Nanobody designs against a BON domain-containing protein

The target, a BON domain-containing protein: MMTHESGKDPRSASRSKDREDLAQCIEGYIERRASGRIRDLHVVCSEDKIILQGRSRTYHAKQLAQEAALDLTDGHSLLANQIVVC

The starting nanobody, numbered sequentially like the target: QVQLVESGGGLVQVGGSLRLSCVVSGSISILIFPGWYRQAPGKRREMVADINILGDTDYAGSVKGRFTISRDNAKKTSYLQMNNVKPEDTGVYYCRLLTLRDYWGQGTQVTVSS

Here is the predicted structure of the unmutated complex.
């Protein structure tokens, strides 16, 4: 079906798949950088924000995850580190 | 602002090789998810290849074994090495960089002649 690109974009489903792929890439990178020390690691990507979720036994591992995520920002992205140290 | 500029396109004979480059400018330091897409006359834009930060690659079935994607983060550049090209490879090739934002280049023409 022909669609115009002027309003709501039918590519929304494609962008959702792309963000899932990106989040998985970021999760893998953080897992490697933190040596798997973030349990239940989950990364949420939106247009301007990266959100890190999970559990860690140490602040050091939480900080490693944050540093890994910061390596991947484009200068306009926000980082919310919601990893709980417990 | 982030910009992507493709180069290396042109005329190539069937069976030949061509290397496309995509230079990324702006505030990006690491290429997370670079990719290459193409659009042949009368067809939809289709994925050709992509690579993630971990080095995992994915290719369209029609180019697997003939094309290779790579990147050089120090040069902020992604590459598409096109070997053993076929007439069906003719089209405009676009580089893509998926970060939180979706960045595209303007495209470079590749024409495969017999």
């Amino acid at each position: 079906m022909m669609t115009h690109e002027s309003g709501k974009d039918p590519r929304s489903a494609s962008r959702s798949k792309d963000r899932e792929d990106l989040a998985q890439c970021i999760e893998g990178y953080i897992e490697r950088r933190a040596s798997g020390r973030i349990r239940d690691l989950h990364v949420v990507c939106s247009e301007d924000k990266i959100i890190l979720q999970g559990r860690s036994r140490t602040y050091h591992a939480k900080q490693l995850a944050q540093e890994a995520a910061l390596d991947l920002t484009d200068g306009h992205s926000l980082l919310a580190n919601q990893i709980v140290v417990c | 602002q982030v910009q992507l500029v493709e180069s290396g396109g042109g005329l190539v004979q069937v069976g030949g090789s061509l290397r496309l480059s995509c230079v990324v400018s702006g505030s990006i330091s690491i290429l997370i998810f670079p990719g290459w897409y193409r659009q042949a006359p009368g067809k939809r834009r289709e994925m050709v290849a992509d690579i993630n930060i971990l080095g995992d690659t994915d290719y369209a079935g029609s180019v697997k074994g003939r094309f290779t994607i790579s990147r050089d983060n120090a040069k902020k550049t992604s590459y598409l090495q096109m070997n053993n090209v076929k007439p069906e490879d003719t089209g405009v090739y676009y580089c893509r960089l998926l970060t939180l934002r979706d960045y595209w280049g303007q495209g470079t023409q590749v024409t495969v002649s017999s």

All structures and binding effects here were computed, so they are predictions rather than experimental findings.

Design 1. Predicted affinity following the nanobody swap Asn52Gln turned out lower, so the starting design remained the parent sequence. In CDR2, Asn52 had rested against Cys25 on a target helix. Glutamine kept the amide but found no steady partner, and the pose shifted. Its extra length probably did not fit so close to the helix.

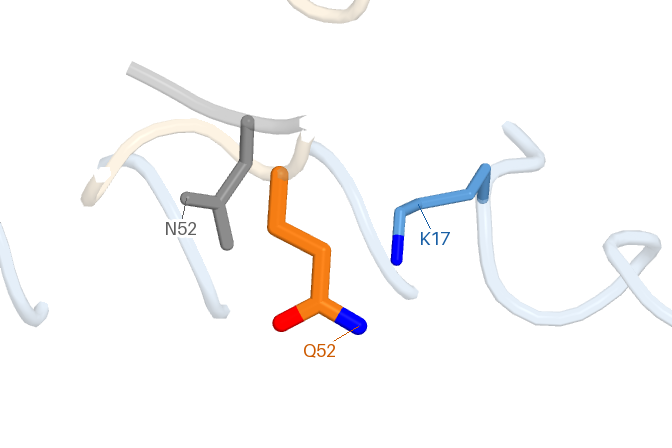
Asn52Gln near target Lys17, with the old binder overlaid on the new pose, the old side chain gray, the new one orange and target residues blue. These views use one predicted model apiece and draw its polar contacts as dashes; the text counts only contacts that most of the models share.

Design 2. Next came Arg101Lys with Tyr103Arg, both in CDR3. Predicted affinity for the target worsened sharply. Arg101 had formed a salt bridge with target Asp74 and touched target His76, while Tyr103 had hydrogen-bonded to that same aspartate. The variant could not be placed reliably. Disturbing the partners of Asp74 may have been costly, but neither swap could be blamed alone.

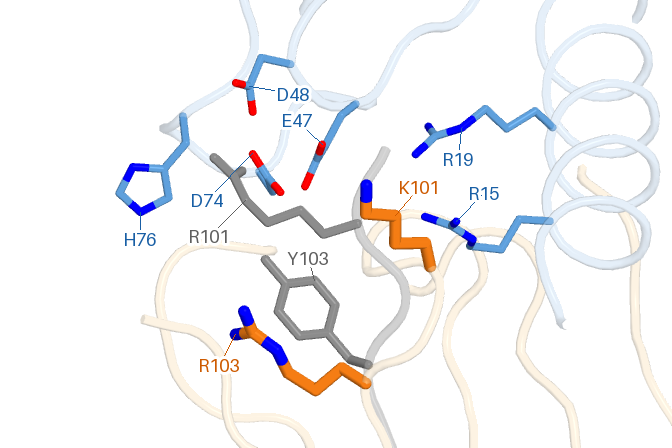
Arg101Lys and Tyr103Arg, overlaid on the earlier pose, near target Glu47, Asp48, Asp74 and His76.

Design 3. Basically, Arg96Ala pushed predicted binding far downward. This CDR3 arginine had made a salt bridge with Asp18 on a target helix. Alanine has neither the reach nor the charge for that, and no dependable pose emerged, suggesting that the charge pair helped anchor the nanobody.

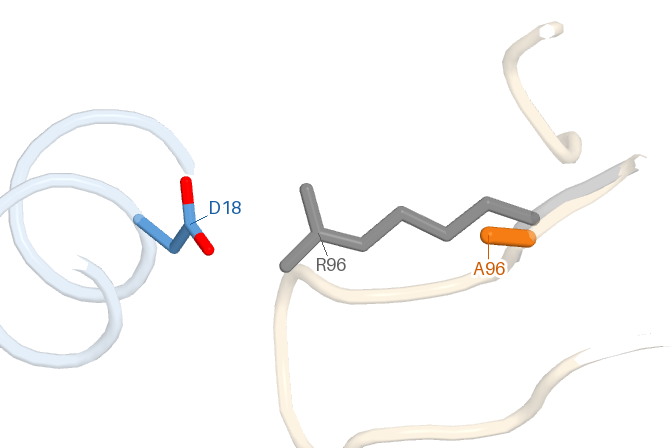
Arg96Ala, overlaid on the earlier pose, beside target Asp18.

Design 4. The model suggested that Asp58Lys left affinity higher than before, and this became the parent sequence. Neither residue at this CDR2 position touched the target steadily. Elsewhere, binder Ile32 gained contact with target Cys25, and binder Leu100 with target Leu22. The benefit of reversing the charge was presumably indirect, and the contacts did not show how it arose.

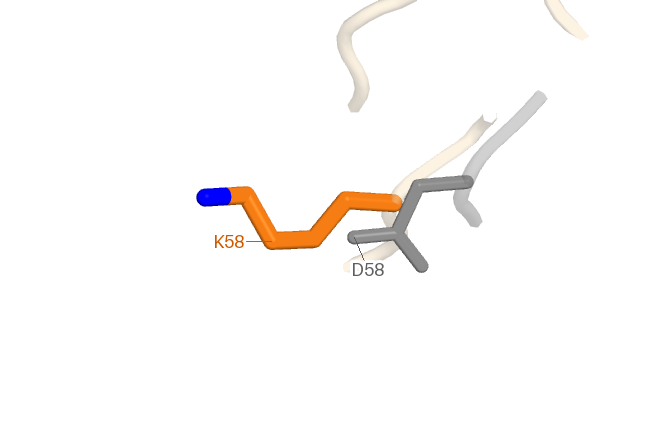
Asp58Lys, with no target residue close enough to be drawn.

Design 5. Modelled affinity following Phe33Leu came out lower, and the parent sequence stood. In CDR1, the phenylalanine had lain against target Asp21, whereas leucine touched target Cys25 instead. A salt bridge between binder Asp102 and target Arg15 also disappeared. Hydrophobicity alone apparently could not replace the broad, flat ring.

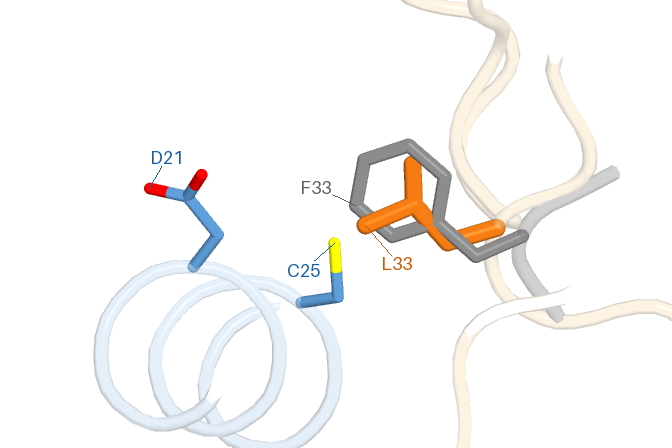
Phe33Leu beside target Asp21 and Cys25.

Design 6. We come to Thr99Leu, in CDR3. Computed affinity for the target fell steeply. Threonine had only grazed target Leu22 and Asp74, and with leucine the complex had no trustworthy pose. A light contact need not mean spare room: the loop may have needed a small residue here to hold its shape.

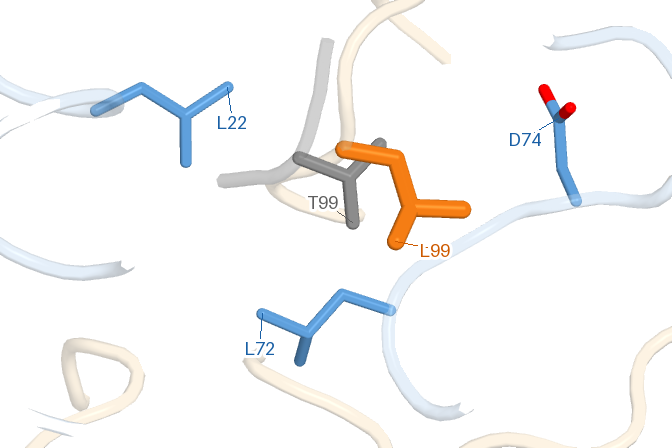
Thr99Leu near target Leu22, Leu72 and Asp74.

Design 7. Ser29Gly drove predicted binding strongly downward. The CDR1 serine had just brushed target Asp71, while glycine made a backbone-to-backbone hydrogen bond with target Thr73. The contacts thus did not explain the loss, although glycine may have loosened the loop at an unhelpful point.

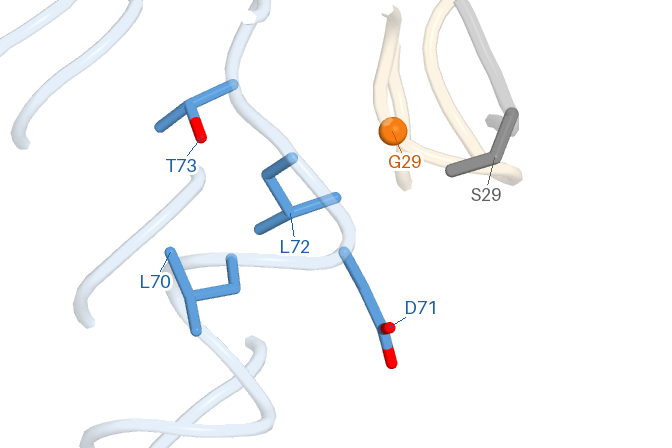
Ser29Gly near target Asp71, Leu72 and Thr73.

Design 8. According to the model, Ile53Pro left affinity much lower than before. In CDR2, isoleucine had nestled against target Cys25 and Tyr29. Proline instead met target Asp21, Leu22 and Cys25, and its neighbours suffered: binder Asn52 lost target Cys25, and binder Leu54 lost target Gly28. Proline's constrained backbone probably changed how the loop sat along the helix.

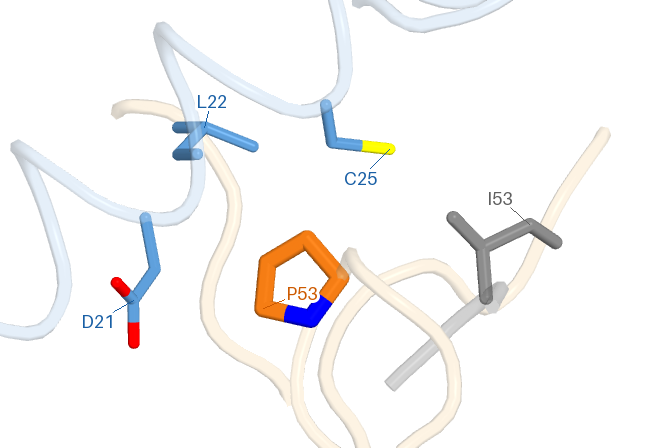
Ile53Pro near target Asp21, Leu22 and Cys25, with the old binder overlaid on the new pose.

Design 9. Predicted affinity following Arg101Tyr and Asp102Arg together turned out far lower. In CDR3, position 101 left target His76 for target Arg11 and Ser12. Position 102 had been attracted to target Arg15 and repelled by target Asp18, and arginine reversed both relationships. The pose moved, and binder Arg96 lost its own bridge to target Asp18. Relieving one repulsion seemed to have cost an established anchor, though the swaps were not tested separately.

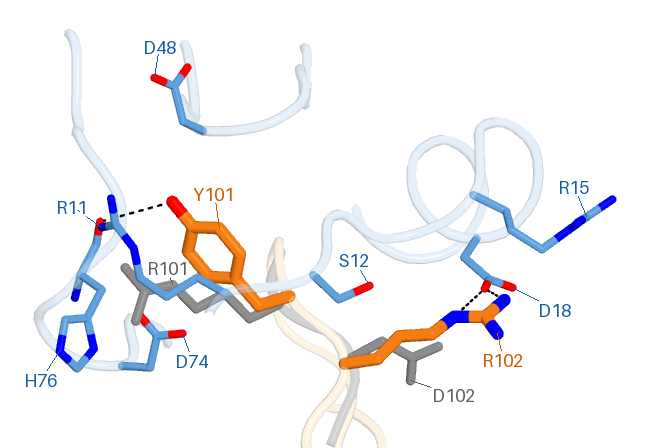
Arg101Tyr and Asp102Arg near target Arg11, Ser12, Arg15, Asp18 and His76.

Design 10. The next swap was Leu54Ser. Predicted affinity worsened greatly. This CDR2 leucine had covered target Gly28 and leaned on target Arg32. A glycine leaves an open patch on a helix, which a large nonpolar side chain can fill and small, polar serine presumably could not. Serine made no lasting contact, and the pose shifted.

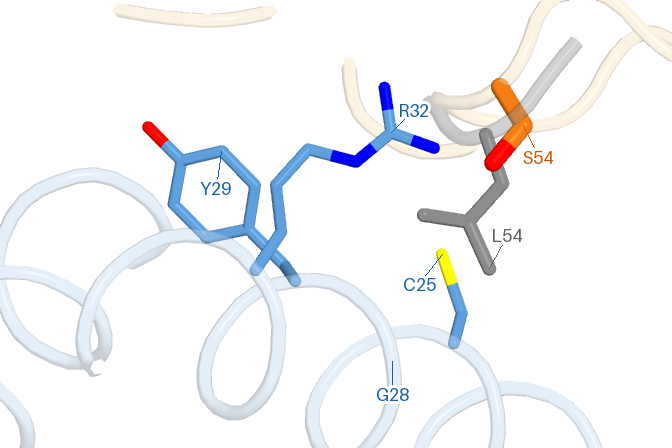
Leu54Ser near target Gly28, Tyr29 and Arg32.

Design 11. Basically, Asn52Leu sent modelled binding far downward. Like glutamine earlier, leucine lost the contact with target Cys25 and the nanobody moved, this time pulling binder Ile32 off target Leu22 and Cys25. Since both a polar and a nonpolar replacement had fared worse, asparagine's compact shape and particular hydrogen-bonding geometry probably mattered.

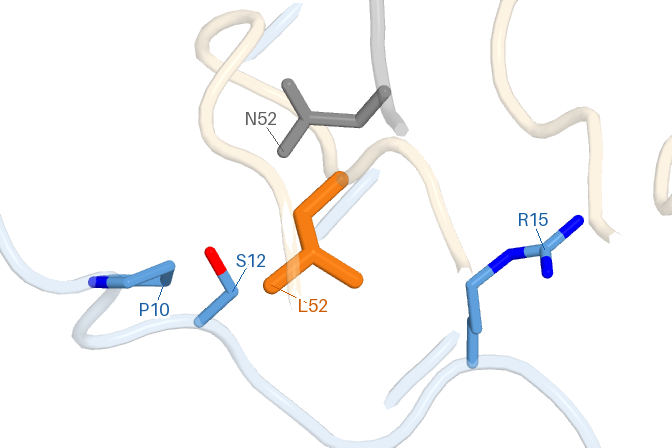
Asn52Leu near target Pro10, Ser12 and Arg15, with the old binder overlaid on the new pose.

Design 12. The model suggested that Phe33Ser left affinity lower than before. Serine gave up the ring's contact with target Asp21 and offered nothing steady in return, while binder Ile32 lost target Cys25. Together with the leucine result, this pointed to a preference for a large aromatic side chain.

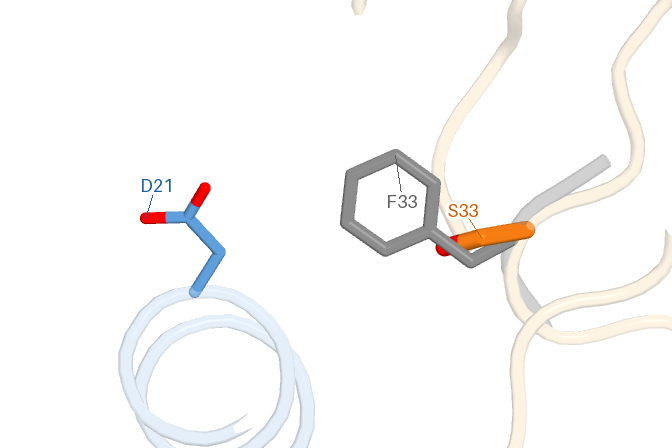
Phe33Ser beside target Asp21.

Design 13. Computed affinity following Ile28Arg proved far lower. The CDR1 isoleucine had sat against Asp74 in a target loop. Arginine might seem a natural partner for an aspartate, but no credible pose was found. Its long, charged side chain may have been too much to accommodate there.

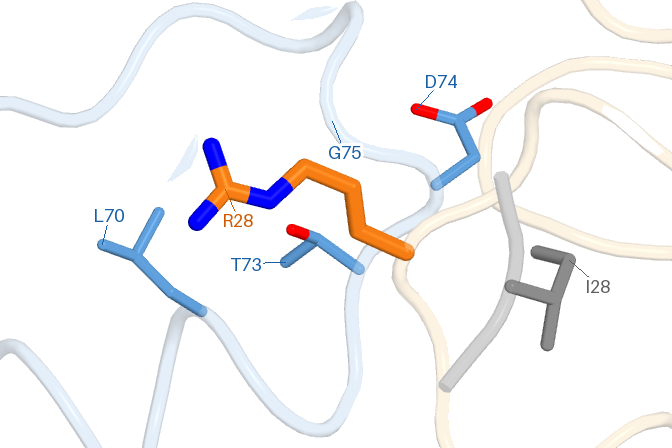
Ile28Arg near target Thr73, Asp74 and Gly75.

Design 14. Then came Ile32Val, in CDR1. Predicted affinity for the target dropped heavily. Isoleucine had reached into a hydrophobic patch formed by target Leu22, Cys25 and Leu72. Valine, just one carbon smaller, reached only Leu72, suggesting that this patch needed to be filled closely.

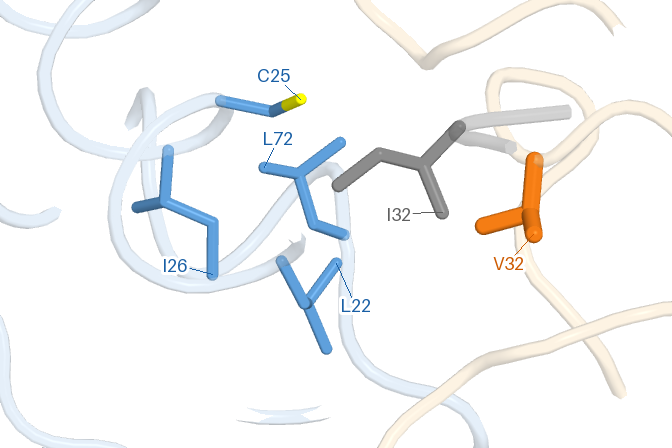
Ile32Val among target Leu22, Cys25, Ile26 and Leu72.

Design 15. Ile30Phe and Pro34Leu together pushed predicted binding upward, giving a new parent sequence. In CDR1, Phe30 kept isoleucine's contacts with target Asp71 and Leu72 and extended to target Tyr29. Position 34 had no steady contact before or after. Binder Phe33 also gained target Leu22 and Cys25, although binder Ser27 lost a hydrogen bond to the backbone of target Asp74. A wider hydrophobic surface and a loop freed from proline were both plausible causes, and their shares could not be separated.

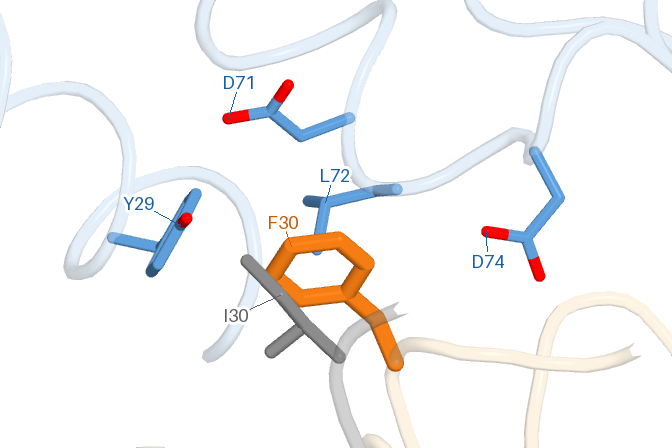
Ile30Phe near target Tyr29, Asp71, Leu72 and Asp74.

Design 16. In the model, Ile53Phe left affinity far below that of the new parent sequence. Isoleucine by now only skimmed target Cys25, Tyr29 and Leu72, and phenylalanine pressed against them all. However, binder Ile32 lost target Cys25 and Ile26, and binder Leu54 lost target Gly28. Like proline, the ring seemed to make its own contacts at its neighbours' expense.

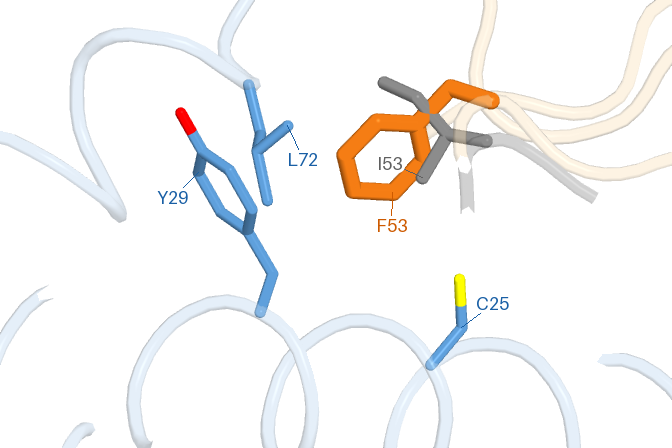
Ile53Phe against target Cys25, Tyr29 and Leu72.

Design 17. Predicted affinity following Ile28Gly turned out higher, and this swap joined the parent sequence. Isoleucine had been making only faint contact with target Asp74, and glycine was similarly faint against target Thr73. Next door, though, binder Ser29 settled onto target Leu72 and Thr73, and binder Phe30 traded its contact with target Leu72 for a backbone hydrogen bond with target Asp71. Removing the side chain probably let CDR1 sit closer, which also fitted the poor result with bulky arginine.

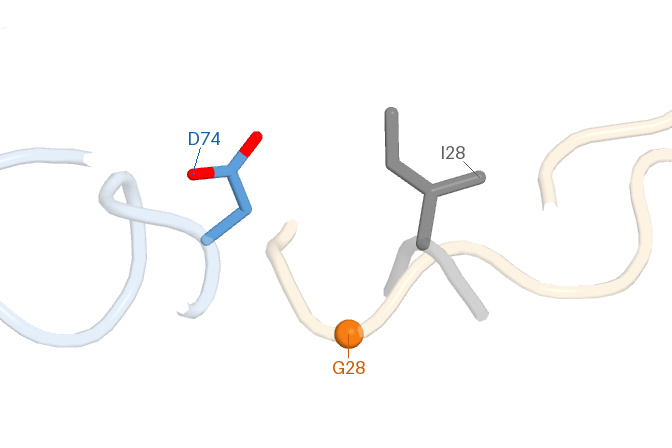
Ile28Gly near target Asp74.

Design 18. We turn to Thr99Tyr. Modelled affinity for the target worsened sharply. Where threonine had just grazed target Leu22, tyrosine wedged among target Leu22, Ile50, Leu72, Thr73 and Asp74, hydrogen-bonding to the Leu72 backbone. But the pose shifted, binder Ser29 lost target Leu72 and Thr73, and binder Phe33 lost target Leu22. As with leucine, extra bulk here appeared to disturb the surrounding fit.

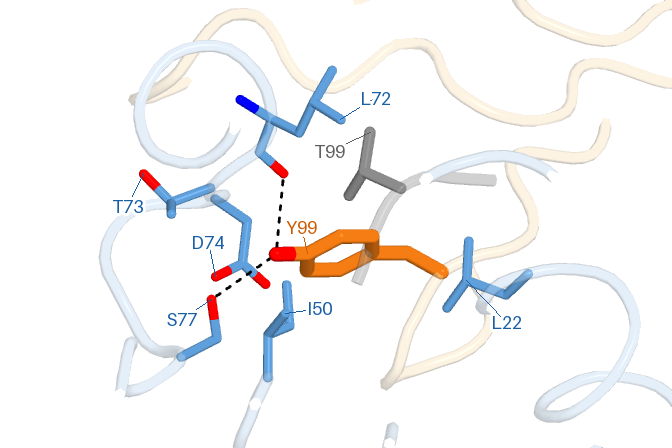
Thr99Tyr among target Leu22, Ile50, Leu72, Thr73 and Asp74.

Design 19. Basically, Leu54Val pushed predicted binding far downward. Leucine had spanned target Gly28, Tyr29 and Arg32, while the shorter valine kept only Arg32. Binder Phe30 also lost target Tyr29 and its backbone bond to target Asp71. With serine and valine both falling short, leucine's reach seemed to matter, beyond simply being nonpolar.

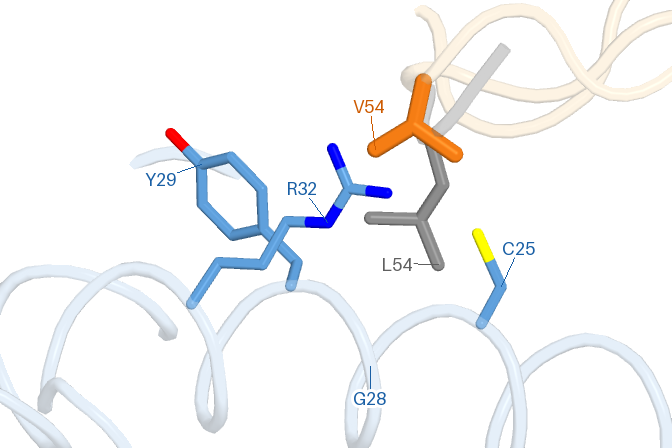
Leu54Val near target Gly28, Tyr29 and Arg32.

The best overall was design 17, carrying Ile28Gly, Ile30Phe, Pro34Leu and Asp58Lys. It had a confidently modelled interface and was predicted to bind far better than the start.

Its sequence: QVQLVESGGGLVQVGGSLRLSCVVSGSGSFLIFLGWYRQAPGKRREMVADINILGDTKYAGSVKGRFTISRDNAKKTSYLQMNNVKPEDTGVYYCRLLTLRDYWGQGTQVTVSS

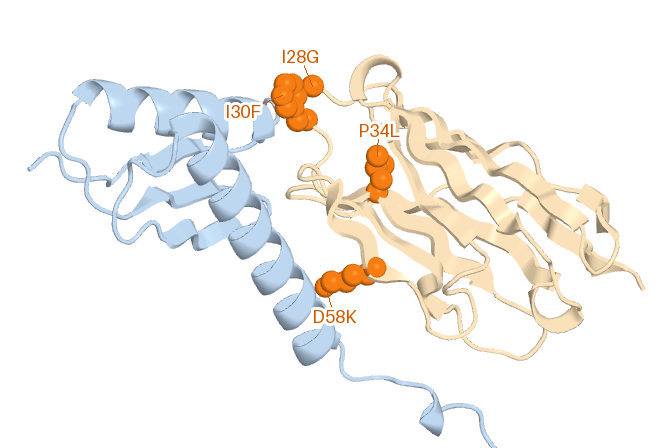
The whole final complex, with the target pale blue, the binder pale orange and the side chains that differ from the start as orange spheres.

So what did this target want? The predictions favored closely fitted nonpolar side chains along its helical surface from Asp21 to Arg32 and around Leu72. On the binder, that meant isoleucine at 32, an aromatic ring at 33, isoleucine at 53 and leucine's reach at 54, with compact asparagine at 52. Phe30, which bridged target Tyr29 and Asp71, was favored in combination with Leu34.

The predictions also favored binder Arg96 opposite target Asp18, and keeping binder Arg101 by target Asp74, although that arginine was only changed in paired swaps. Near the target's Thr73 loop, they preferred glycine at binder position 28 but serine at 29. Lysine at binder position 58 helped for no evident reason.

The things to avoid were trimming binder residues 32, 33 or 54, adding bulk at 28, 52, 53 or 99, and putting proline at 53. New contacts at a swapped residue were often a poor bargain when its neighbours lost theirs.